Side chains at a strand and helix surface of an Acidianus DUF3800 protein

A surface that mixes oily and charged side chains poses a chemical problem: a binder must cover the hydrocarbon without cutting charges and backbone groups off from water, unless it offers them new partners. The site considered here, on a DUF3800 domain-containing protein from Acidianus, is such a surface, and the binder is a helical minibinder of 70 residues. Nothing here rests on binding measurements; every structure and outcome is predicted.

Target sequence: MKKYYVYVDESYKENIFALSVIWVKNPAEADRIKADAVRKINKKYHFHFKNDKYNIRRIFLLAILNSKINFGIILFNKIPRCCKDYARYYIAEVINNSPFDENSQLIITIKGIEDWINRKKCNIYDESINFVQKRIFYRIKYNDRSGLEIADYIASVYVYCIFNNFDLCKSIKEKIRFKVNENI

Starting binder: SKKERFKELKAFLKKQAKPPDREAIVAAFGEPGNKKLAERFKELSEEELKEVMEFFADADEDEFDGLFDN

Structure prediction before any mutation:
């Protein structure tokens, strides 16, 4: 059985809603990508696309593009309206639409999922598995900063490139492993 | 408590014989928690079942938090 660490974040602008799906065999791969970018900035740094200046965005995007990290995009036409569905909905969408083989073992980290679990006191696994259409075994990890920062960047730059001309847009699009629900 | 249930499940998974006792594993997941996940175990080979048991046994305490009904 194949095992992956999966990182998920969303980006939303003008009726374009995208989930990024980032996966690696080892979290250290994500840590290395971030460390390479931080070294070029020459100070401790946490990446957030919306807040980052152009030069910072370029440094981190180049580190991602020069790596072997895998990523894909899931598009859909609306955001879940209810907070209790947030994590459960995204887990099912990731599993059903991503190219993971049957019986894959996934450790999934989603932006904000720790907050959802702690506040809602719900069995997130039961509700998500009711929507899951593949035989996939997964666990939820609450916090893995490097992977989530990469997921933030991939979701954000994908949406950014729909509305803007940016010289790395072509390279980012060429590196996408899968893209689903494009006509939404 | 959920912490005690987690520790018991993890200890149970780590003690599984070779080959694993499939019906006991299905019951251990289904009784307090996720019956649909437990049913998926029935279709696994012995080697696959061992790998899945090891996968869940390796989880940190808070990674298991979502497996039990509240």
């Amino acid at each position: 059985m194949k095992k992956y660490y999966v990182y998920v974040d969303e980006s939303y602008k003008e009726n374009i809603f995208a989930l990024s799906v980032i996966w690696v065999k080892n979290p250290a791969e994500a840590d290395r990508i971030k460390a390479d970018a931080v070294r070029k900035i020459n100070k401790k740094y946490h990446f957030h696309f919306k807040n980052d200046k152009y030069n910072i965005r370029r440094i981190f995007l180049l580190a991602i593009l020069n790596s072997k990290i895998n990523f894909g995009i899931i598009l859909f036409n609306k955001i879940p309206r209810c907070c209790k569905d947030y994590a459960r909905y995204y887990i099912a969408e990731v599993i059903n639409n991503s190219p993971f083989d049957e019986n894959s073992q996934l450790i999934i980290t989603i932006k904000g999922i720790e907050d959802w679990i702690n506040r809602k006191k719900c069995n997130i696994y039961d509700e998500s598995i009711n929507f899951v259409q593949k035989r996939i075994f997964y666990r939820i990890k609450y916090n893995d900063r490097s992977g989530l920062e990469i997921a933030d960047y991939i979701a954000s730059v994908y949406v950014y490139c729909i509305f803007n001309n940016f010289d790395l847009c072509k390279s980012i699009k060429e590196k996408i492993r899968f893209k689903v629900n494009e006509n939404i | 408590s959920k912490k005690e249930r987690f520790k018991e499940l993890k200890a149970f998974l780590k003690k599984q014989a070779k080959p694993p006792d499939r019906e006991a594993i299905v019951a251990a997941f289904g009784e307090p928690g996720n019956k649909k996940l437990a049913e998926r175990f029935k279709e696994l080979s012995e080697e696959e079942l061992k790998e899945v048991m090891e996968f869940f046994a390796d989880a940190d305490e808070d990674e298991f938090d979502g497996l039990f009904d509240n």

The target presents strands bearing I107, F137, R139 and K141, flanked by its N-terminal M1, a loop with R135, and a helix with Y125, D126 and I129. The starting binder gathers L37, F41, L44, V52, F55 and F56 around F137, and pairs E43 with R135 and E63 with R139. Throughout, M1, K3 and residues numbered above 100 are the target's; all others are the binder's. Each candidate is made from, and compared with, the best design so far, called the template.

1. Consider N34Y, which is predicted to worsen binding. The binder's N34 lies in a loop and has no lasting contact with the target, yet with tyrosine there the binder cannot be placed reliably. No lost contact explains this, though the bulky ring may disturb the loop. The starting design remains the template.

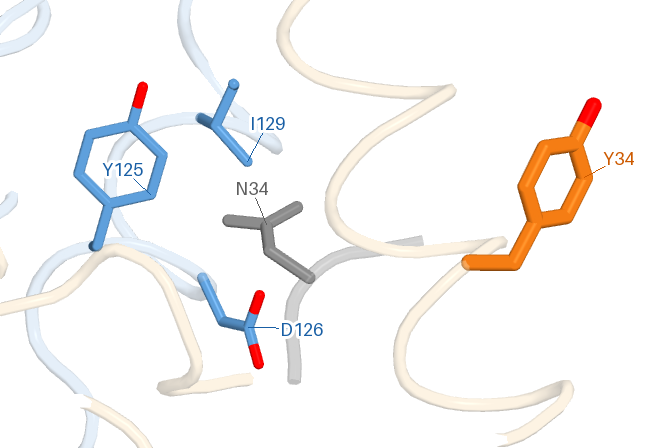
N34Y overlaid on the template's pose near target Y125, D126 and I129, with the old side chain gray, the new one orange and target residues blue. Each close-up shows one of several predicted models, with close polar atoms joined by dashes; the text counts only contacts that most of the models share.

2. With F55L installed, the design is expected to be an inferior binder. In helix 4, F55 lies against target K3, Q105, L106, I107, F137, Y138 and R139, and its backbone hydrogen-bonds to R139. The leucine variant has no dependable pose and is dropped. Leucine is also hydrophobic, but probably cannot cover these strands as a broad, flat ring does.

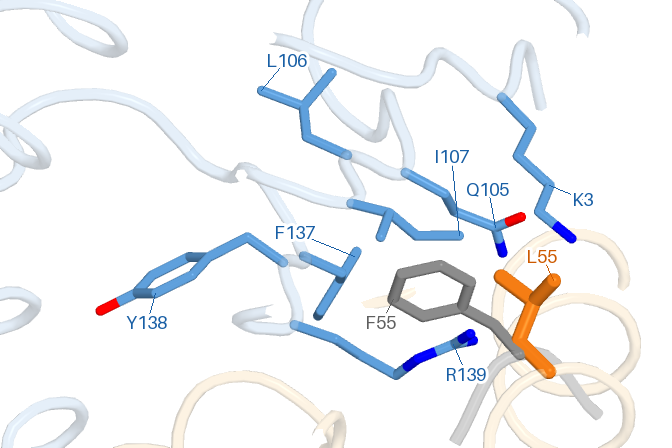
F55L overlaid on the template's pose, among target residues including Q105, I107, F137 and R139.

3. For variant G33H, predicted affinity is similar to the template's. Neither residue at this loop position holds onto the target. The binder shifts and its F55 loses touch with target K3, at no evident cost. The template keeps glycine.

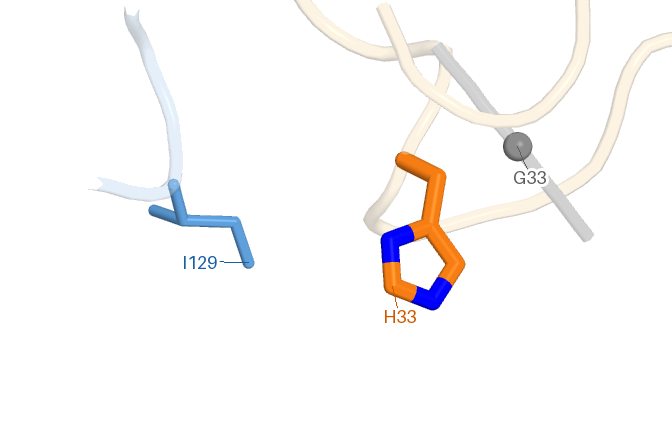
G33H near target I129, with the template overlaid on the new pose.

4. In the predictions, E48T appears to compromise binding. E48 in helix 4 rests against target M1, whereas the threonine variant finds no convincing placement and is set aside. Threonine is shorter, uncharged and branched near the backbone, so it may lose reach or weaken the helix.

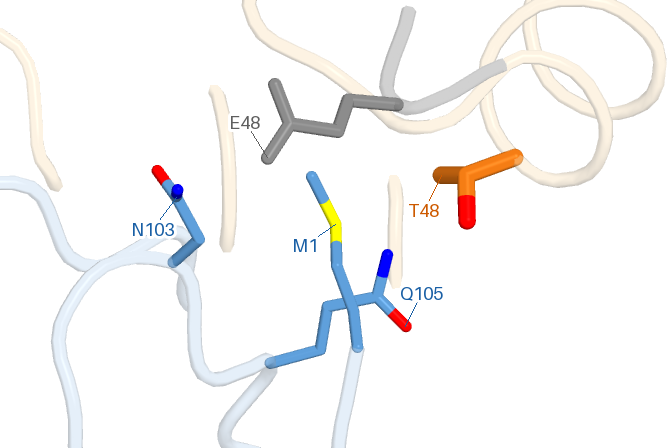
E48T overlaid on the template's pose beside target M1, N103 and Q105.

5. Consider P19E, which tends to improve modelled binding. Neither proline nor glutamate in this binder loop engages the target, so the contacts offer no explanation. A change in loop shape or a distant attraction to the site's basic residues is possible. P19E enters the template.

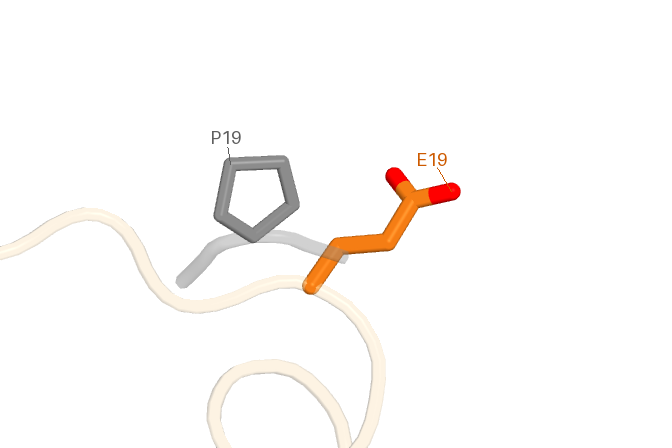
P19E, with the template overlaid on the new pose and no target residue near enough to draw.

6. With N34K installed, the binder is predicted to be weaker. Like asparagine, lysine finds no steady partner from this loop. The pose moves, breaking the hydrogen bond from binder R40 to the backbone of target K134 and parting binder A59 from R139. The cost therefore seems indirect, and the template keeps N34.

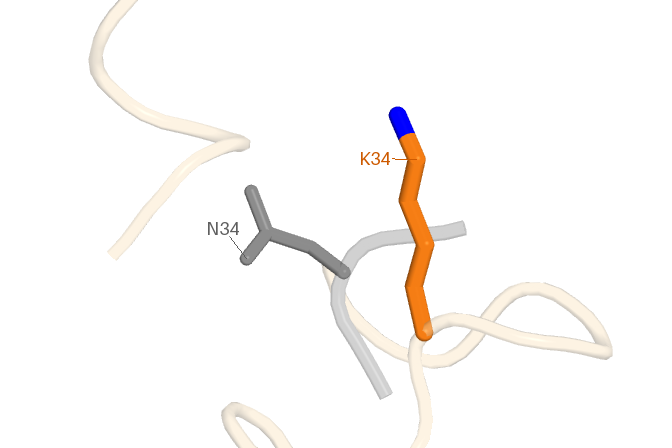
N34K, with the template overlaid on the new pose and no target residue within drawing range.

7. Variant L44T+E48L+L67W has about the same computed affinity as the template. Loop residue 44 now only grazes target F137, but L48 keeps M1 and adds N103 and F137, while W67 in helix 5 newly reaches Y125. Elsewhere, binder G33 and K35 gain backbone hydrogen bonds to N123 and D126, as R40 and E51 lose their bonds to K134 and M1. Gains and losses plausibly cancel, and none of these substitutions is kept.

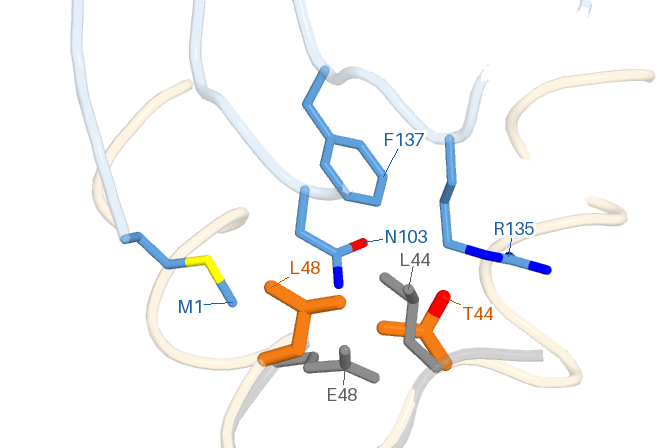
L44T and E48L near target M1, N103, R135 and F137, with the template overlaid on the new pose.

8. As modelled, L37M+L44F+N70H appears to weaken binding. M37 in helix 3 and F44 in the loop still meet target F137, as the leucines do, and position 70 stays out of contact. However, binder F56 no longer lies against R139. Reshaping the cluster around F137 may displace it, but no one substitution can be blamed. The template stands.

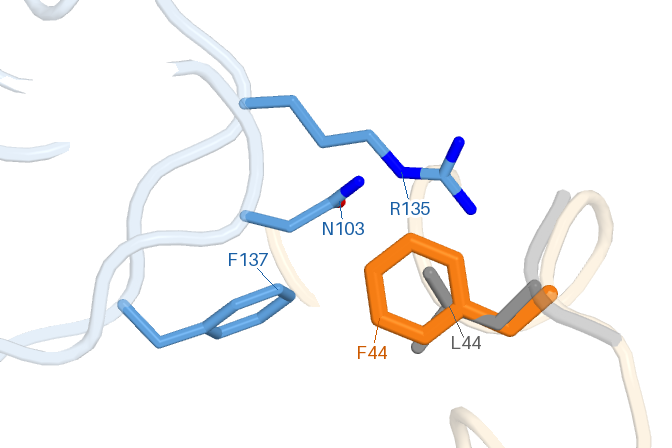
L44F near target N103, R135 and F137, with the template overlaid on the new pose.

9. Consider K36A+D58N+A59G, which lowers predicted affinity. Position 36 in helix 3 has no steady contact in either this template or the variant. D58N removes a negative charge in helix 4 that skims target K3 and R139, and A59G removes the loop methyl group that rests on R139. Either loss, or glycine's flexibility, could be responsible. The set is discarded.

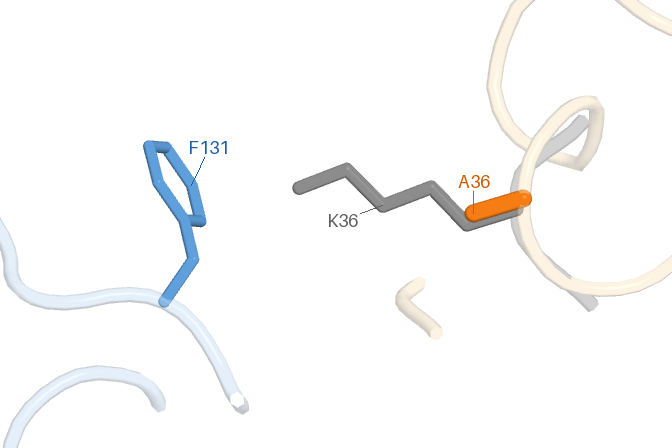
K36A with target F131.

10. With L37F+F56L+E63W installed, the design is expected to be a far poorer binder. In the template, L37 meets target F137, F56 spans F137 and R139, and E63 in helix 5 forms a salt bridge with R139 while touching K141. The variant cannot be placed with confidence and is not kept. It alters both hydrophobic fit and charge pairing, and their shares cannot be separated here.

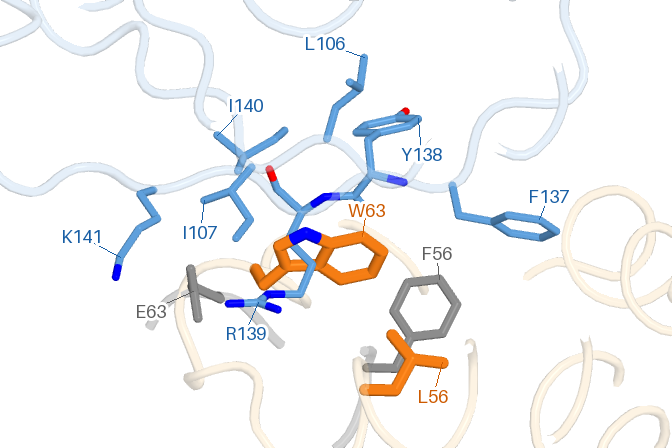
F56L and E63W overlaid on the template's pose, near target residues including F137, R139 and K141.

11. For variant D62E, computed affinity is lower than the template's. The longer acid in helix 5 settles against target Y142, which aspartate only brushes, and binder L44 gains contact with M1. These additions do not explain the decline, and they show that more contact need not mean a better design. D62 stays.

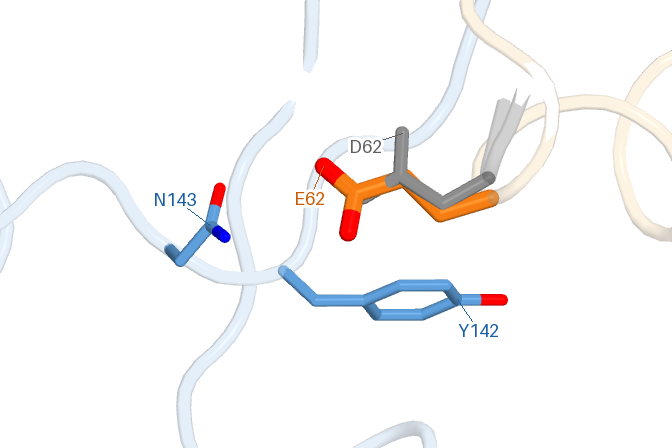
D62E beside target Y142 and N143.

12. In the predictions, R40S+L44P+F56I appears to compromise binding severely. All three original residues lie against target F137, and R40 in helix 3 also hydrogen-bonds to the backbone of K134. No reliable pose remains. Serine lacks arginine's reach, proline restricts the backbone and isoleucine has no aromatic face, so together they probably dismantle the cover over F137. The template is unchanged.

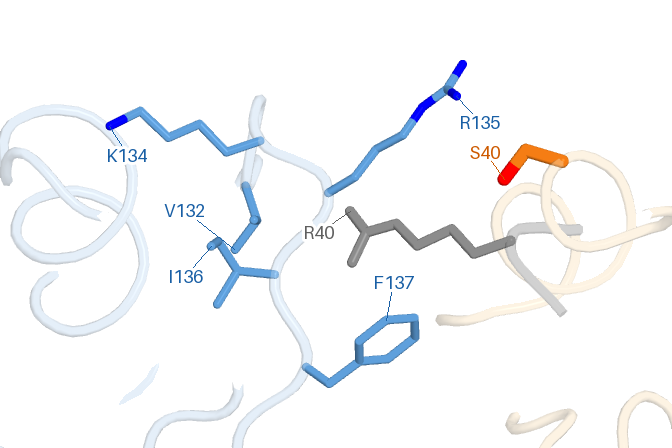
R40S overlaid on the template's pose, with target V132, K134, R135, I136 and F137.

13. Consider F55Y+F56L+A59T, which is predicted to worsen binding greatly. In the template all three positions touch target R139, and both phenylalanines also touch F137. The variant has no trustworthy placement and is dropped. An added hydroxyl at 55, a lost ring at 56 and a larger residue at 59 could each spoil a close fit against the strands.

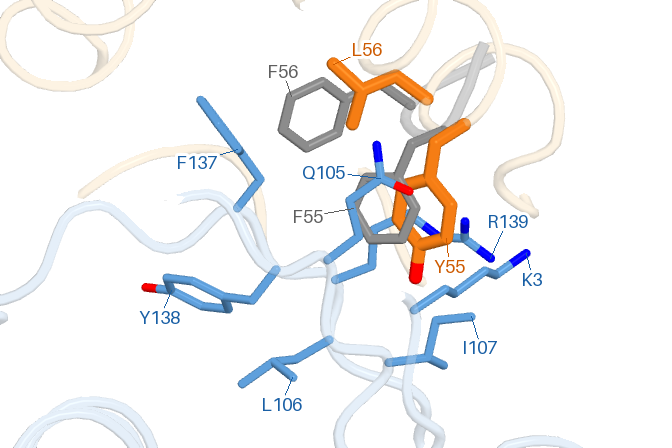
F55Y and F56L overlaid on the template's pose, facing target residues including I107, F137, Y138 and R139.

14. With F64M installed, the design is expected to be a superior binder. Neither side chain at this helix 5 position makes lasting target contact, but binder K36 now rests on target I129. Flexible methionine may let the binder's own helices settle differently, although the contacts do not establish this. F64M joins P19E in the template.

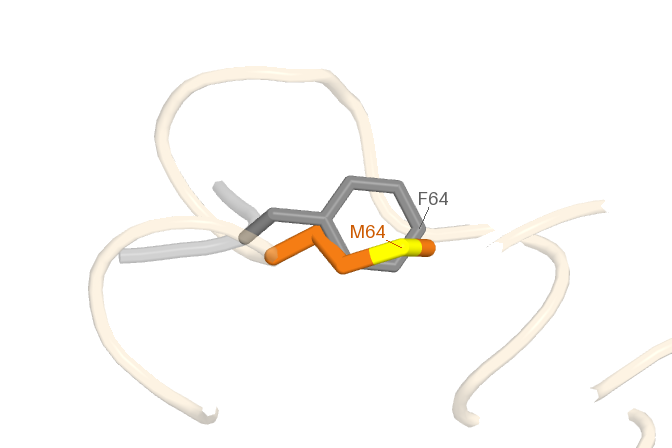
F64M, with the template overlaid on the new pose and no target residue close enough to show.

15. Variant R40Q+E43R+F55D has far lower predicted affinity than the template. There, R40 touches target I129 and F137 and hydrogen-bonds to the backbone of I136, E43 lies just within reach of R135, and F55 covers the strands. The variant finds no dependable pose and is rejected. Burying aspartate in place of a ring is likely costly, but shortening residue 40 and setting arginine near R135 may also contribute.

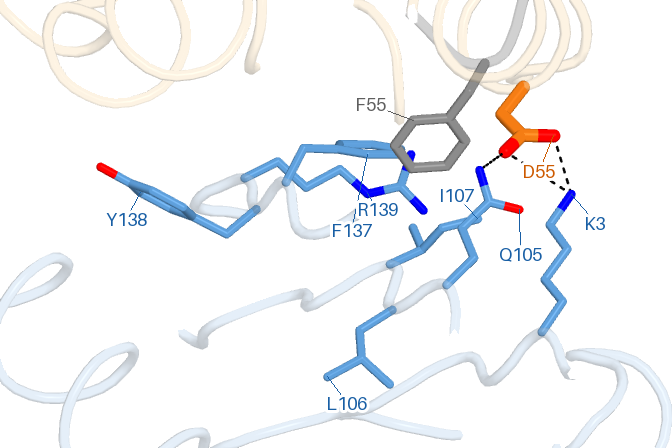
F55D among target residues including Q105, L106, I107, Y138 and R139.

16. As modelled, N34K+K36P+L67F appears to boost binding. Where N34 only skirts target D126, K34 forms a salt bridge with it. P36 keeps the contact with I129 but gives up the hydrogen bonds that K36 makes to D126 and N130 in this template. F67 lies on Y125, as leucine does, and adds a backbone hydrogen bond to N123. Elsewhere, binder F55 regains K3, while E48 loses a salt bridge with R135 and D62 leaves Y142. Proline may steady the start of helix 3 and help aim K34, but this comparison cannot divide the credit. All three are carried forward.

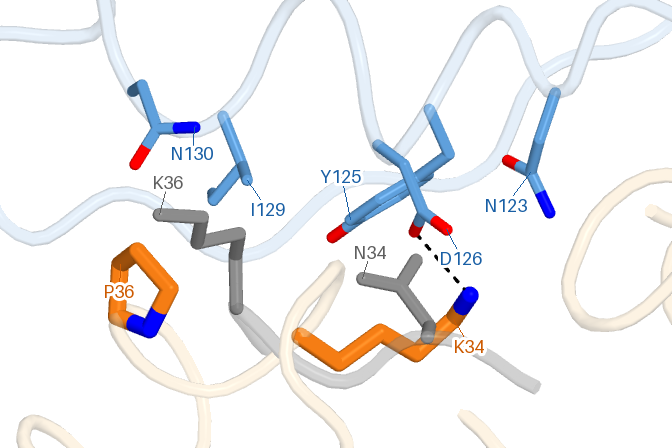
N34K and K36P with target N123, Y125, D126, I129 and N130.

17. Consider K34N, which tends to worsen modelled binding. Restoring asparagine removes the salt bridge with target D126. Binder F67 also loses its hydrogen bond to N123, and new contacts of L37 with Y125 and F67 with R139 evidently do not compensate. Lysine thus helps here although it hurts in candidate 6, probably because the intervening substitutions let it reach D126. The template keeps K34.

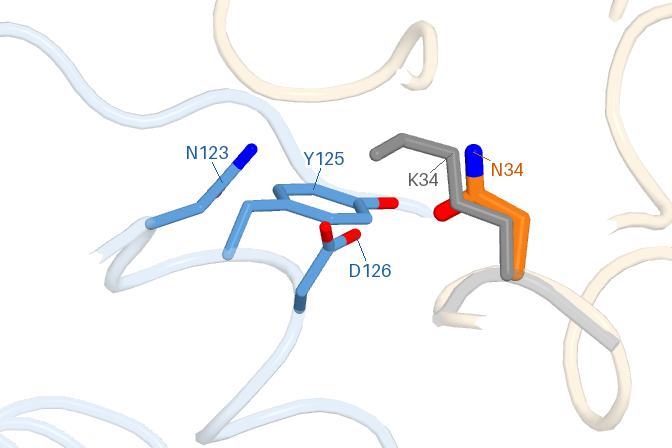
K34N beside target N123, Y125 and D126.

18. With E63W installed, the binder is predicted to be much weaker. Tryptophan spreads over target Y125, R139 and I140, but cannot replace glutamate's salt bridge with R139. Binder D60 also loses its salt bridge with K141, and F67 and D69 lose their backbone hydrogen bonds to N123. This basic patch seems to favor a matching charge over a large ring, which may also account for part of the loss in candidate 10. E63 is retained.

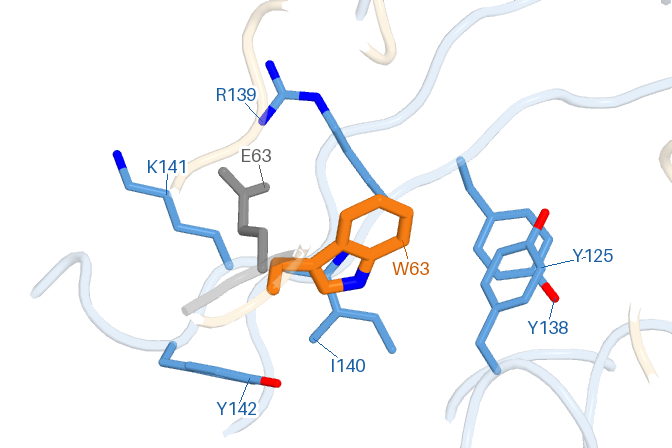
E63W among target residues including Y125, R139, I140 and K141.

The best design overall is candidate 16, which carries P19E+N34K+K36P+F64M+L67F relative to the start. It is predicted to bind far better than the starting design, and its interface is modelled with confidence.

Final binder: SKKERFKELKAFLKKQAKEPDREAIVAAFGEPGKKPLAERFKELSEEELKEVMEFFADADEDEMDGFFDN

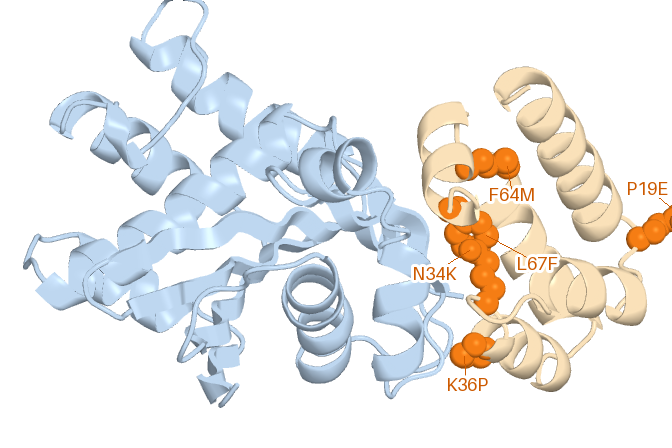
The whole final complex, with the target pale blue, the binder pale orange and the side chains that differ from the start as orange spheres.

The predictions favor a hydrophobic center fitted to the target's strands. Binder F55 lies across them, and L37, F41, L44, V52 and F56 surround target F137. Phenylalanine is preferred over leucine at 55. It also looks the safer choice at 56, although that position changes only alongside others.

Around this center, the predictions favor polar side chains with specific partners: acids at binder positions 43, 60 and 63 facing target R135, K141 and R139, respectively, and arginine at 40 reaching the target's loop backbone. Of these, only E63 is tested alone. Binder E48 and E51 rest against target M1. Along the target's helix, the favored combination is P36 on I129, F67 on Y125 and lysine at 34, provided it can reach D126. Away from the interface, glutamate at 19 and methionine at 64 each raise predicted affinity.

The changes to avoid are shrinking F55, trading the charge of E63 for aromatic bulk, and remodelling several residues around target F137 at once, which is at best neutral. Tyrosine at 34, threonine at 48 and glutamate at 62 are also disfavored in the templates where they are tried.